A lysine juts from one helix of bacterial 2-dehydropantoate 2-reductase, placing a positive charge right beside a patch of valine, isoleucine and tyrosine. This enzyme is our target, and the binder is a helical miniprotein of 66 residues.

Target sequence: MRFLVIGAGAMGCLFAARLARAGFEVTLLEKIDPWVEKINDQGIMVEGVSGAYQVKVPAFSGTPPLQPDLVLICVKSYDTEEAAKTLKSWLNREAVVLTLQNGVGNLEILQDVFGKERVLGGVTANGATVLGPGRIRHAGEGDTLIGPAGGDAEKVVSSFRRAGFKTEAVDRVQDLLWGKLIVNVGINALAAITRVKNGRLPHIEGTRILMAQAVEEAVAVAKAKDIRLPYPDPLAKVLEVCQATAGNVASMLQDILNEKMTEISFINGAIVREGEAFGIATPVNRTLTTLVNAIQASYGDRV

Starting binder: MSELVLQYMARYEEISATSKNFEEALDRFDELRSEMRNDPDLTDEEKITLDFATDFFIDDADGRDR

This is the structural model for those sequences.
Amino acid sequence: MRFLVIGAGAMGCLFAARLARAGFEVTLLEKIDPWVEKINDQGIMVEGVSGAYQVKVPAFSGTPPLQPDLVLICVKSYDTEEAAKTLKSWLNREAVVLTLQNGVGNLEILQDVFGKERVLGGVTANGATVLGPGRIRHAGEGDTLIGPAGGDAEKVVSSFRRAGFKTEAVDRVQDLLWGKLIVNVGINALAAITRVKNGRLPHIEGTRILMAQAVEEAVAVAKAKDIRLPYPDPLAKVLEVCQATAGNVASMLQDILNEKMTEISFINGAIVREGEAFGIATPVNRTLTTLVNAIQASYGDRV
Amino acid sequence: MSELVLQYMARYEEISATSKNFEEALDRFDELRSEMRNDPDLTDEEKITLDFATDFFIDDADGRDR
């Protein structure tokens, strides 16, 4: 099986390195030319829980010379559509596309571009961090779940297991994605807008009210999609996570503090888009999405 | 929340407070997550809560080190 990995961030380098070390033919696509040059010069250097090693993986900033059997999308969610459209003009129709990205919307974007039959989704509990161009730390091992189950999923599962990933095929990938999504729907945008740690959100009347309303809208959309959440009381779960992470600064707040793009479009924005598809009003999620987008658009105007 | 969940939360907070950098924190969070996932005294729902919490602790530590 021949792999193409899109994005040379932490997870892209991890998957590329482990698959290449297992003897698979692997190519990286990365738009940042200095990163491509560094990876071609020194390969991918991995350290951490899976050992320390170096492996050669060819990297390109433009069209790679060989057609893959499997494309793994490892860009940030906000880059998925551009990556997909660029690939579509070149990629063979027989190639399968896999996303293990967080958030909701990536799978749907890829399905719209390539067709539902060609796209696999999943979740991974593996963690990695970038130490430099082509240098990563495999920071945590965990399960990878890929679906929908079938011939294509089983081939990928077999390849990932050979690369040393604990991997299984599953039928209901969306249930896993939505389980995590709803928790983020209740927390991330509110923390980012109000600039408080997670633990404060339930104890400020305004954020508590908006949290409950945003979660209620998300649950209505999940129900319309026939999602089976892994917890019986979504608001209670969100409140428990707020308590368990009371001293934490949410990642979306960190993005805003560093004047970076956020993933709002793949969190509260996903609820808005999915709600529209089912004729379900999501005014609180729309407001939170609009406010975070306005913050992102106005970093240069800060007082 | 159960006493056991509160004990795990305190250990996650200690990792945040005492780790020298993100790389050390991440190793310690992942080790604690593995222990948590295998703890027979936690319910499935408690493990879900702590799993989500681990992701938030990792993200928090990452942001501190940047």

Every structure and every shift in binding below comes from computation, with nothing measured at the bench. Each mutant is built on the working design, the best so far, and compared with it. Residues numbered above 66 belong to the target, and the rest to the binder.

Q: Met9, on the binder's first helix, rests against the target's Ala244. How does M9L compare with the starting design?

A: It probably outperforms it by a wide margin, and becomes the working design. Leu9 meets the same alanine, so no new partner explains the gain. A shorter, branched side chain may give up less freedom when it settles there.

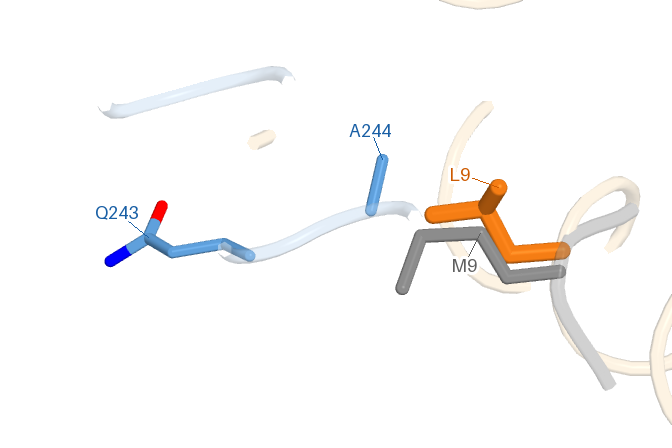
M9L beside Gln243 and Ala244, with the old side chain gray, the new one orange and target residues blue. Only one of the repeated predictions is pictured each time, with dashes for its possible hydrogen bonds; a bond that most other predictions lack is treated as absent in the text.

Q: Asp55, on the third helix, forms a salt bridge with that lysine, the target's Lys180. What does D55W do to binding?

A: It is predicted to impair binding severely, so Asp55 stays. The mutant cannot be placed reliably on the target. Tryptophan removes the lysine's charge partner and may also be too bulky.

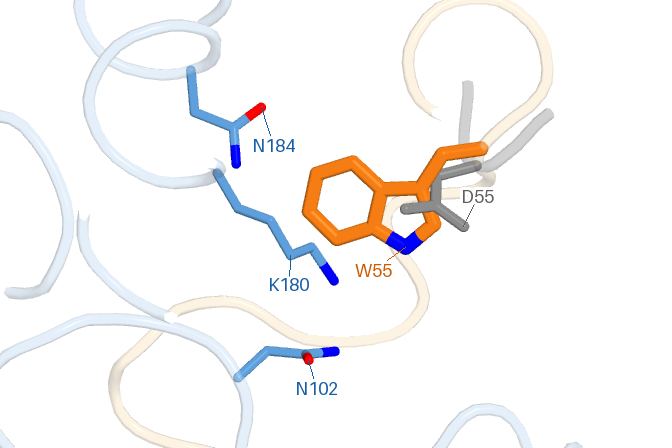
D55W laid onto the earlier design's pose, near the target's Asn102, Lys180 and Asn184.

Q: Asp62 only grazes the target's Gln254. Is binding preserved, improved or reduced after D62I?

A: Reduced, by prediction, and the swap is dropped. Ile62 is just as peripheral, while the binder's Phe56 picks up Asn198. These contacts don't explain the loss, though an exposed position may prefer a polar residue.

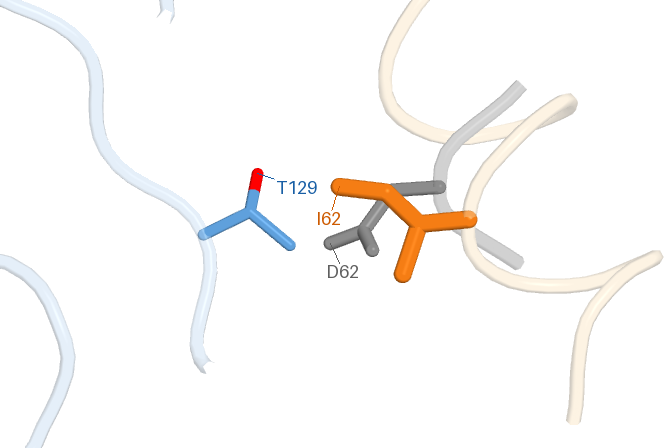
D62I with the target's Thr129.

Q: Glu45 touches the target's Pro232 and holds Lys237 through a salt bridge and a backbone hydrogen bond, while Asp62 skims Gln254. How does E45D/D62E compare?

A: It probably outperforms the working design, and both swaps carry forward. Asp45 keeps both links to Lys237, leaves Pro232 and sits near the similarly charged Glu240. Glu62 still hardly reaches Gln254. The contacts offer no clear reason, and neither swap can take the credit alone.

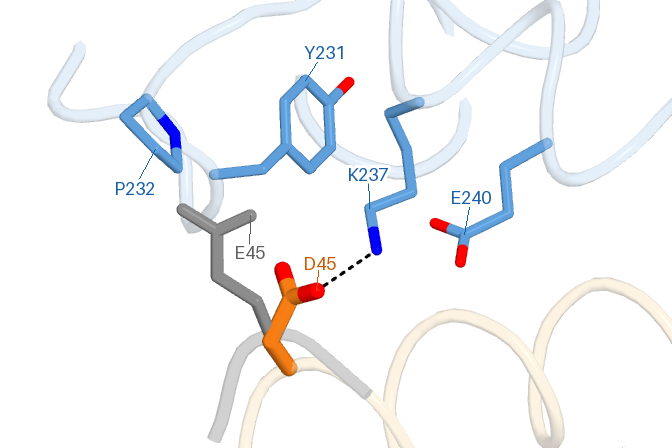
E45D among the target's Tyr231, Pro232, Lys237 and Glu240.

Q: Asp60 lies against the target's Asn248 and hydrogen-bonds to the backbone of Val249. What does D60N do?

A: It impairs modelled binding and is set aside. Asn60 keeps both contacts, so the difference may lie in charge: a carboxylate generally accepts a stronger hydrogen bond than a neutral amide.

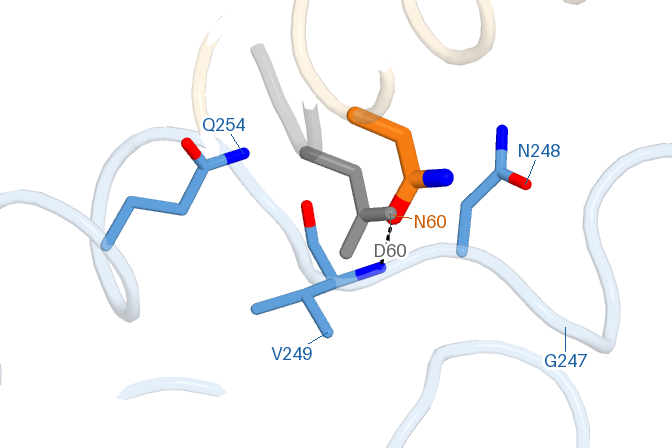
D60N beside the target's Gly247, Asn248, Val249 and Gln254.

Q: Asp59 touches the target's Ser251, and its backbone hydrogen-bonds to Gln254. Does binding hold, rise or fall with D59V?

A: It is predicted to fall sharply, so Asp59 remains. No trustworthy bound arrangement emerges. Valine is nonpolar and a poor helix former, and either trait could hurt at this polar spot.

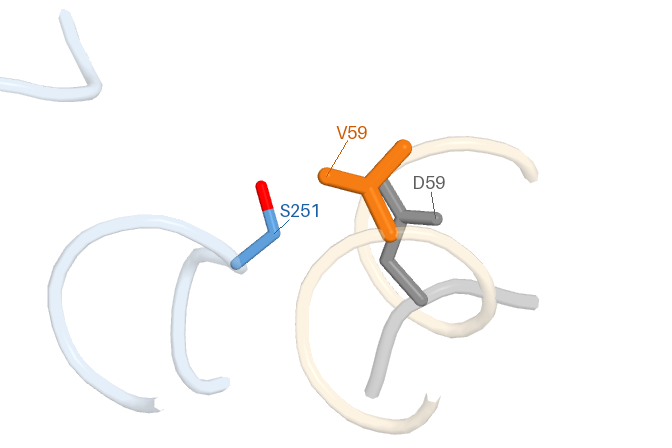
D59V laid onto the earlier design's pose, next to the target's Ser251.

Q: Asp30, on the second helix, meets the target's Gly140, while Phe56 nestles among Val183, Ile187, Val241 and Thr245. How does D30W/F56H fare?

A: It probably underperforms the working design, and neither swap is kept. The binder sits differently, with Trp30 on Gly127 and Ala139, and His56 against Asn248, Ser251 and Gln254. Losing phenylalanine from the hydrophobic patch is a plausible cause, but the two swaps cannot be separated.

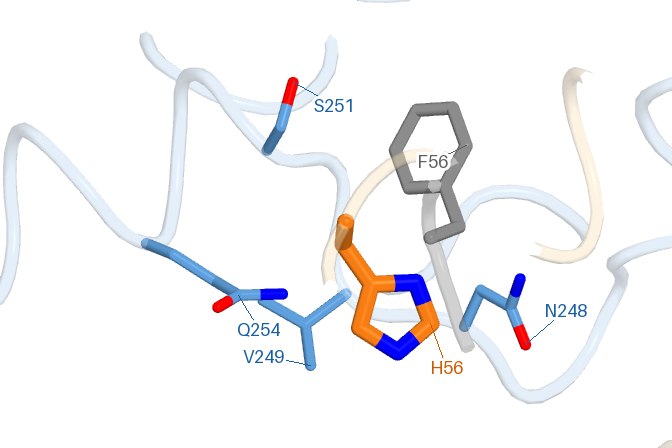
F56H with the old binder laid onto the new pose, near the target's Asn248, Val249, Ser251 and Gln254.

Q: Asp30 is therefore still against the target's Gly140. What does D30M do to binding?

A: It greatly enhances predicted binding and joins the working design. Met30 spans Gly127, Ala139 and Gly140. These tiny residues leave an open strand surface, which likely suits a flexible nonpolar chain better than a charged one.

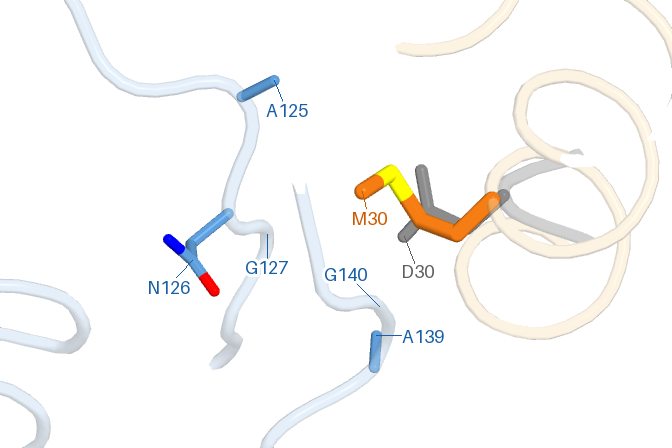
D30M beside the target's Ala125, Asn126, Gly127, Ala139 and Gly140.

Q: Leu9 leans on the target's Ala244. Is binding preserved, improved or reduced after L9V?

A: Preserved, as computed, and Leu9 stays. Val9 still reaches Ala244. Elsewhere, Leu26 gains Ala128, Ile48 gains Lys237 and Phe57 gains Thr245, while Met1 loses Glu240. Either branched side chain seems to serve.

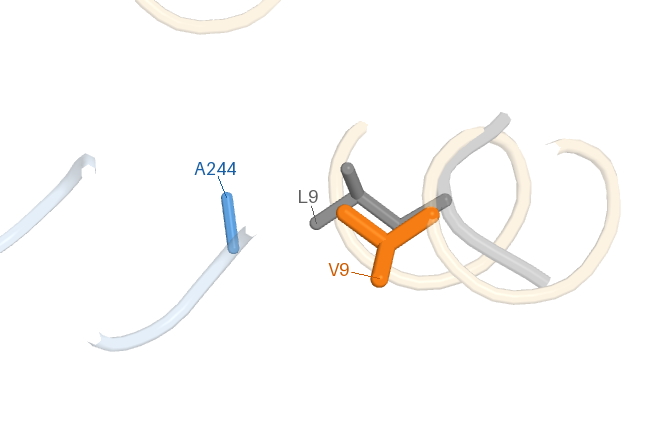
L9V facing the target's Ala244.

Q: Glu23 just brushes the target's Thr129 and Leu131. How does E23I compare?

A: It probably matches the working design, which is left as it is. Ile23 settles against Leu131. Farther off, Asp60 adds contacts with Asn248, Val249 and Gln254, while Asp59 loses its backbone bond to Gln254. The new nonpolar contact may be too peripheral to matter.

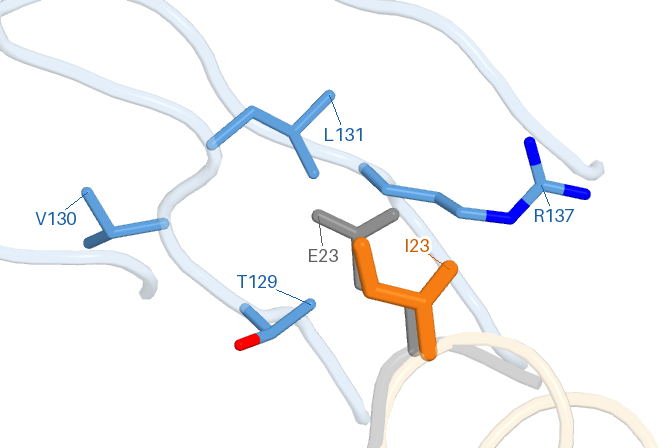
E23I near the target's Thr129, Val130, Leu131 and Arg137.

Q: Asp27 forms a salt bridge with the target's Arg137, and Thr49 hydrogen-bonds to Lys237 and Glu240. What does D27E/T49E do?

A: It is expected to impair binding badly, and both swaps are discarded. Glu27 keeps the bridge, but Glu49 loses the hydrogen bonds and presses its negative charge against Glu240. Phe22, Glu23 and Leu26 gain strand contacts, while Met1 slips off Gln243 and Ala244, and Met30 off Gly127. Repulsion at position 49 is the likeliest culprit, though it is not tested alone.

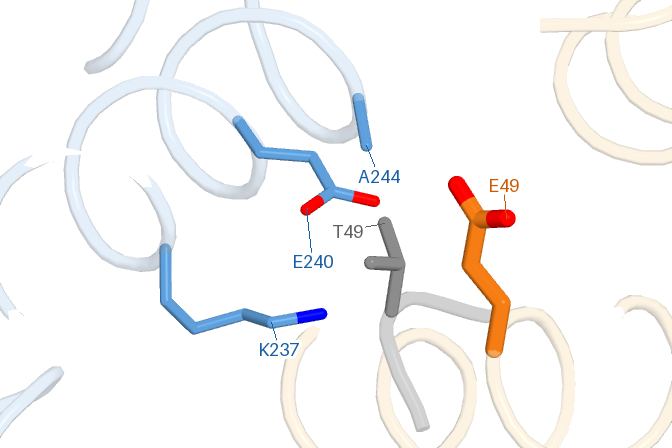
T49E beside the target's Lys237, Glu240 and Ala244.

Q: Met1, at the binder's tip, lies across the target's Glu240, Gln243 and Ala244. Does binding hold, rise or fall with M1Y?

A: It falls in the prediction, so Met1 is retained. Tyr1 keeps those partners and adds hydrogen bonds to the backbones of Glu240 and Ala244, while Asp60 gains bonds to Asn248 and Gln254. The contacts look richer and leave the loss unexplained.

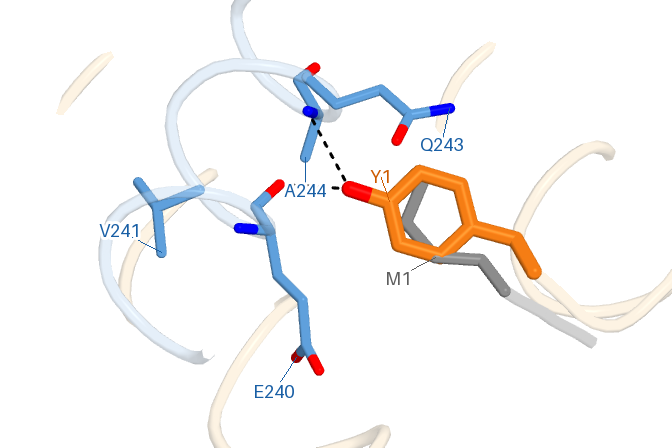
M1Y with the target's Glu240, Val241, Gln243 and Ala244.

Q: Asp60 touches the target's Asn248, bonds to the Val249 backbone and uses its own backbone to bond with Gln254. How does D60P fare?

A: It probably falls far short of the working design and is dropped. Its placement on the target is too uncertain to interpret. Proline removes the carboxylate and likely distorts the third helix too, which would explain why it costs more than asparagine.

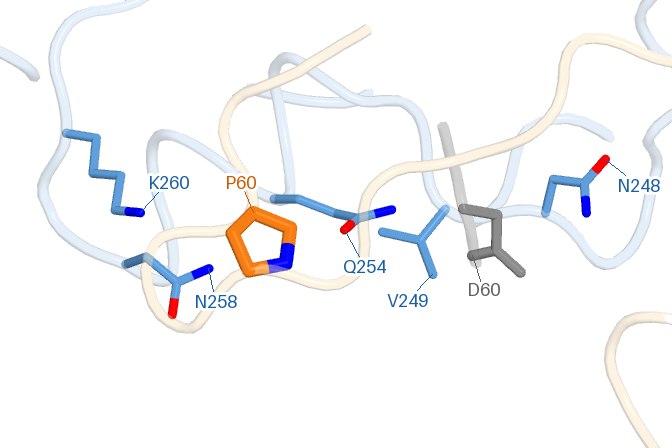
D60P laid onto the earlier design's pose, near the target's Asn248, Val249, Gln254, Asn258 and Lys260.

Q: Asp45 has a salt bridge and a backbone hydrogen bond to the target's Lys237, with Glu240 close by. What does D45Q do?

A: It leaves predicted binding essentially unchanged, so Asp45 stays. Gln45 keeps the backbone bond, hydrogen-bonds to Lys237 and the Pro230 backbone, and touches Tyr231. Contacts at Asp59 and Asp60 shift as they do with E23I. New hydrogen bonds and relief from Glu240 may offset the lost bridge.

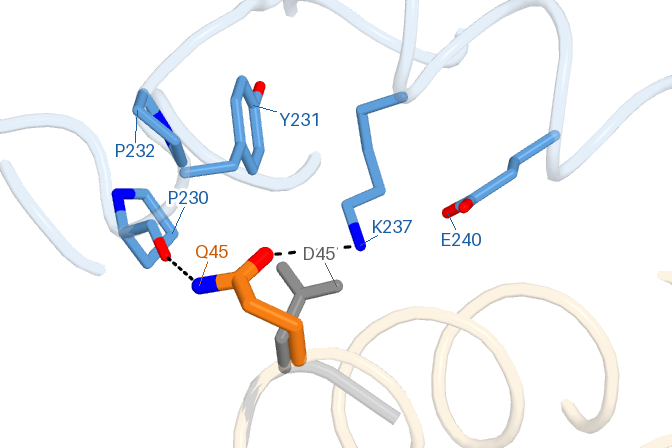
D45Q among the target's Pro230, Tyr231, Pro232, Lys237 and Glu240.

The best design overall carries M9L/D30M/E45D/D62E. It is predicted to bind far better than the start, with a confidently modelled interface.

Final binder: MSELVLQYLARYEEISATSKNFEEALDRFMELRSEMRNDPDLTDDEKITLDFATDFFIDDAEGRDR

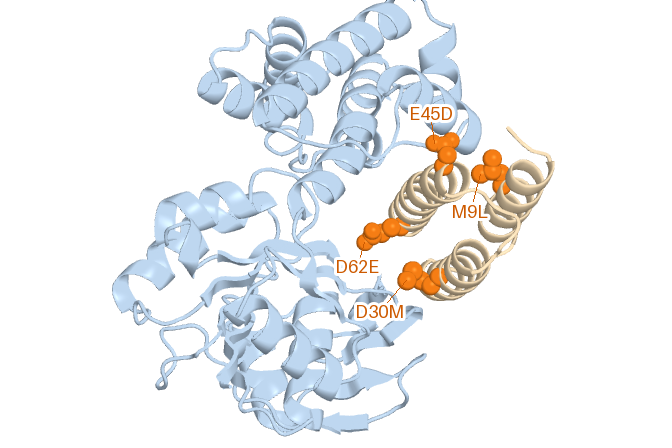
The whole final complex, with the target pale blue, the binder pale orange and side chains that differ from the start as orange spheres.

The predictions favor a third helix that combines aromatic and acidic side chains. Phe52 and Phe56 cover the target's hydrophobic patch around Val183, Ile187 and Val241, although neither is swapped alone. Asp55 pairs with Lys180, and Asp59 and Asp60 engage the stretch from Asn248 to Gln254. Neutral Thr49 fits between Lys237 and Glu240, while position 45 accepts aspartate or glutamine.

On the other helices, the predictions favor nonpolar side chains over the target's smallest residues: leucine or valine at 9 against Ala244, and methionine at 30 across Gly127, Ala139 and Gly140. They disfavor tryptophan at 55, valine at 59, asparagine or proline at 60, isoleucine at 62 and tyrosine at 1. Less directly, they also warn against histidine at 56 and an acid at 49 facing the target's Glu240.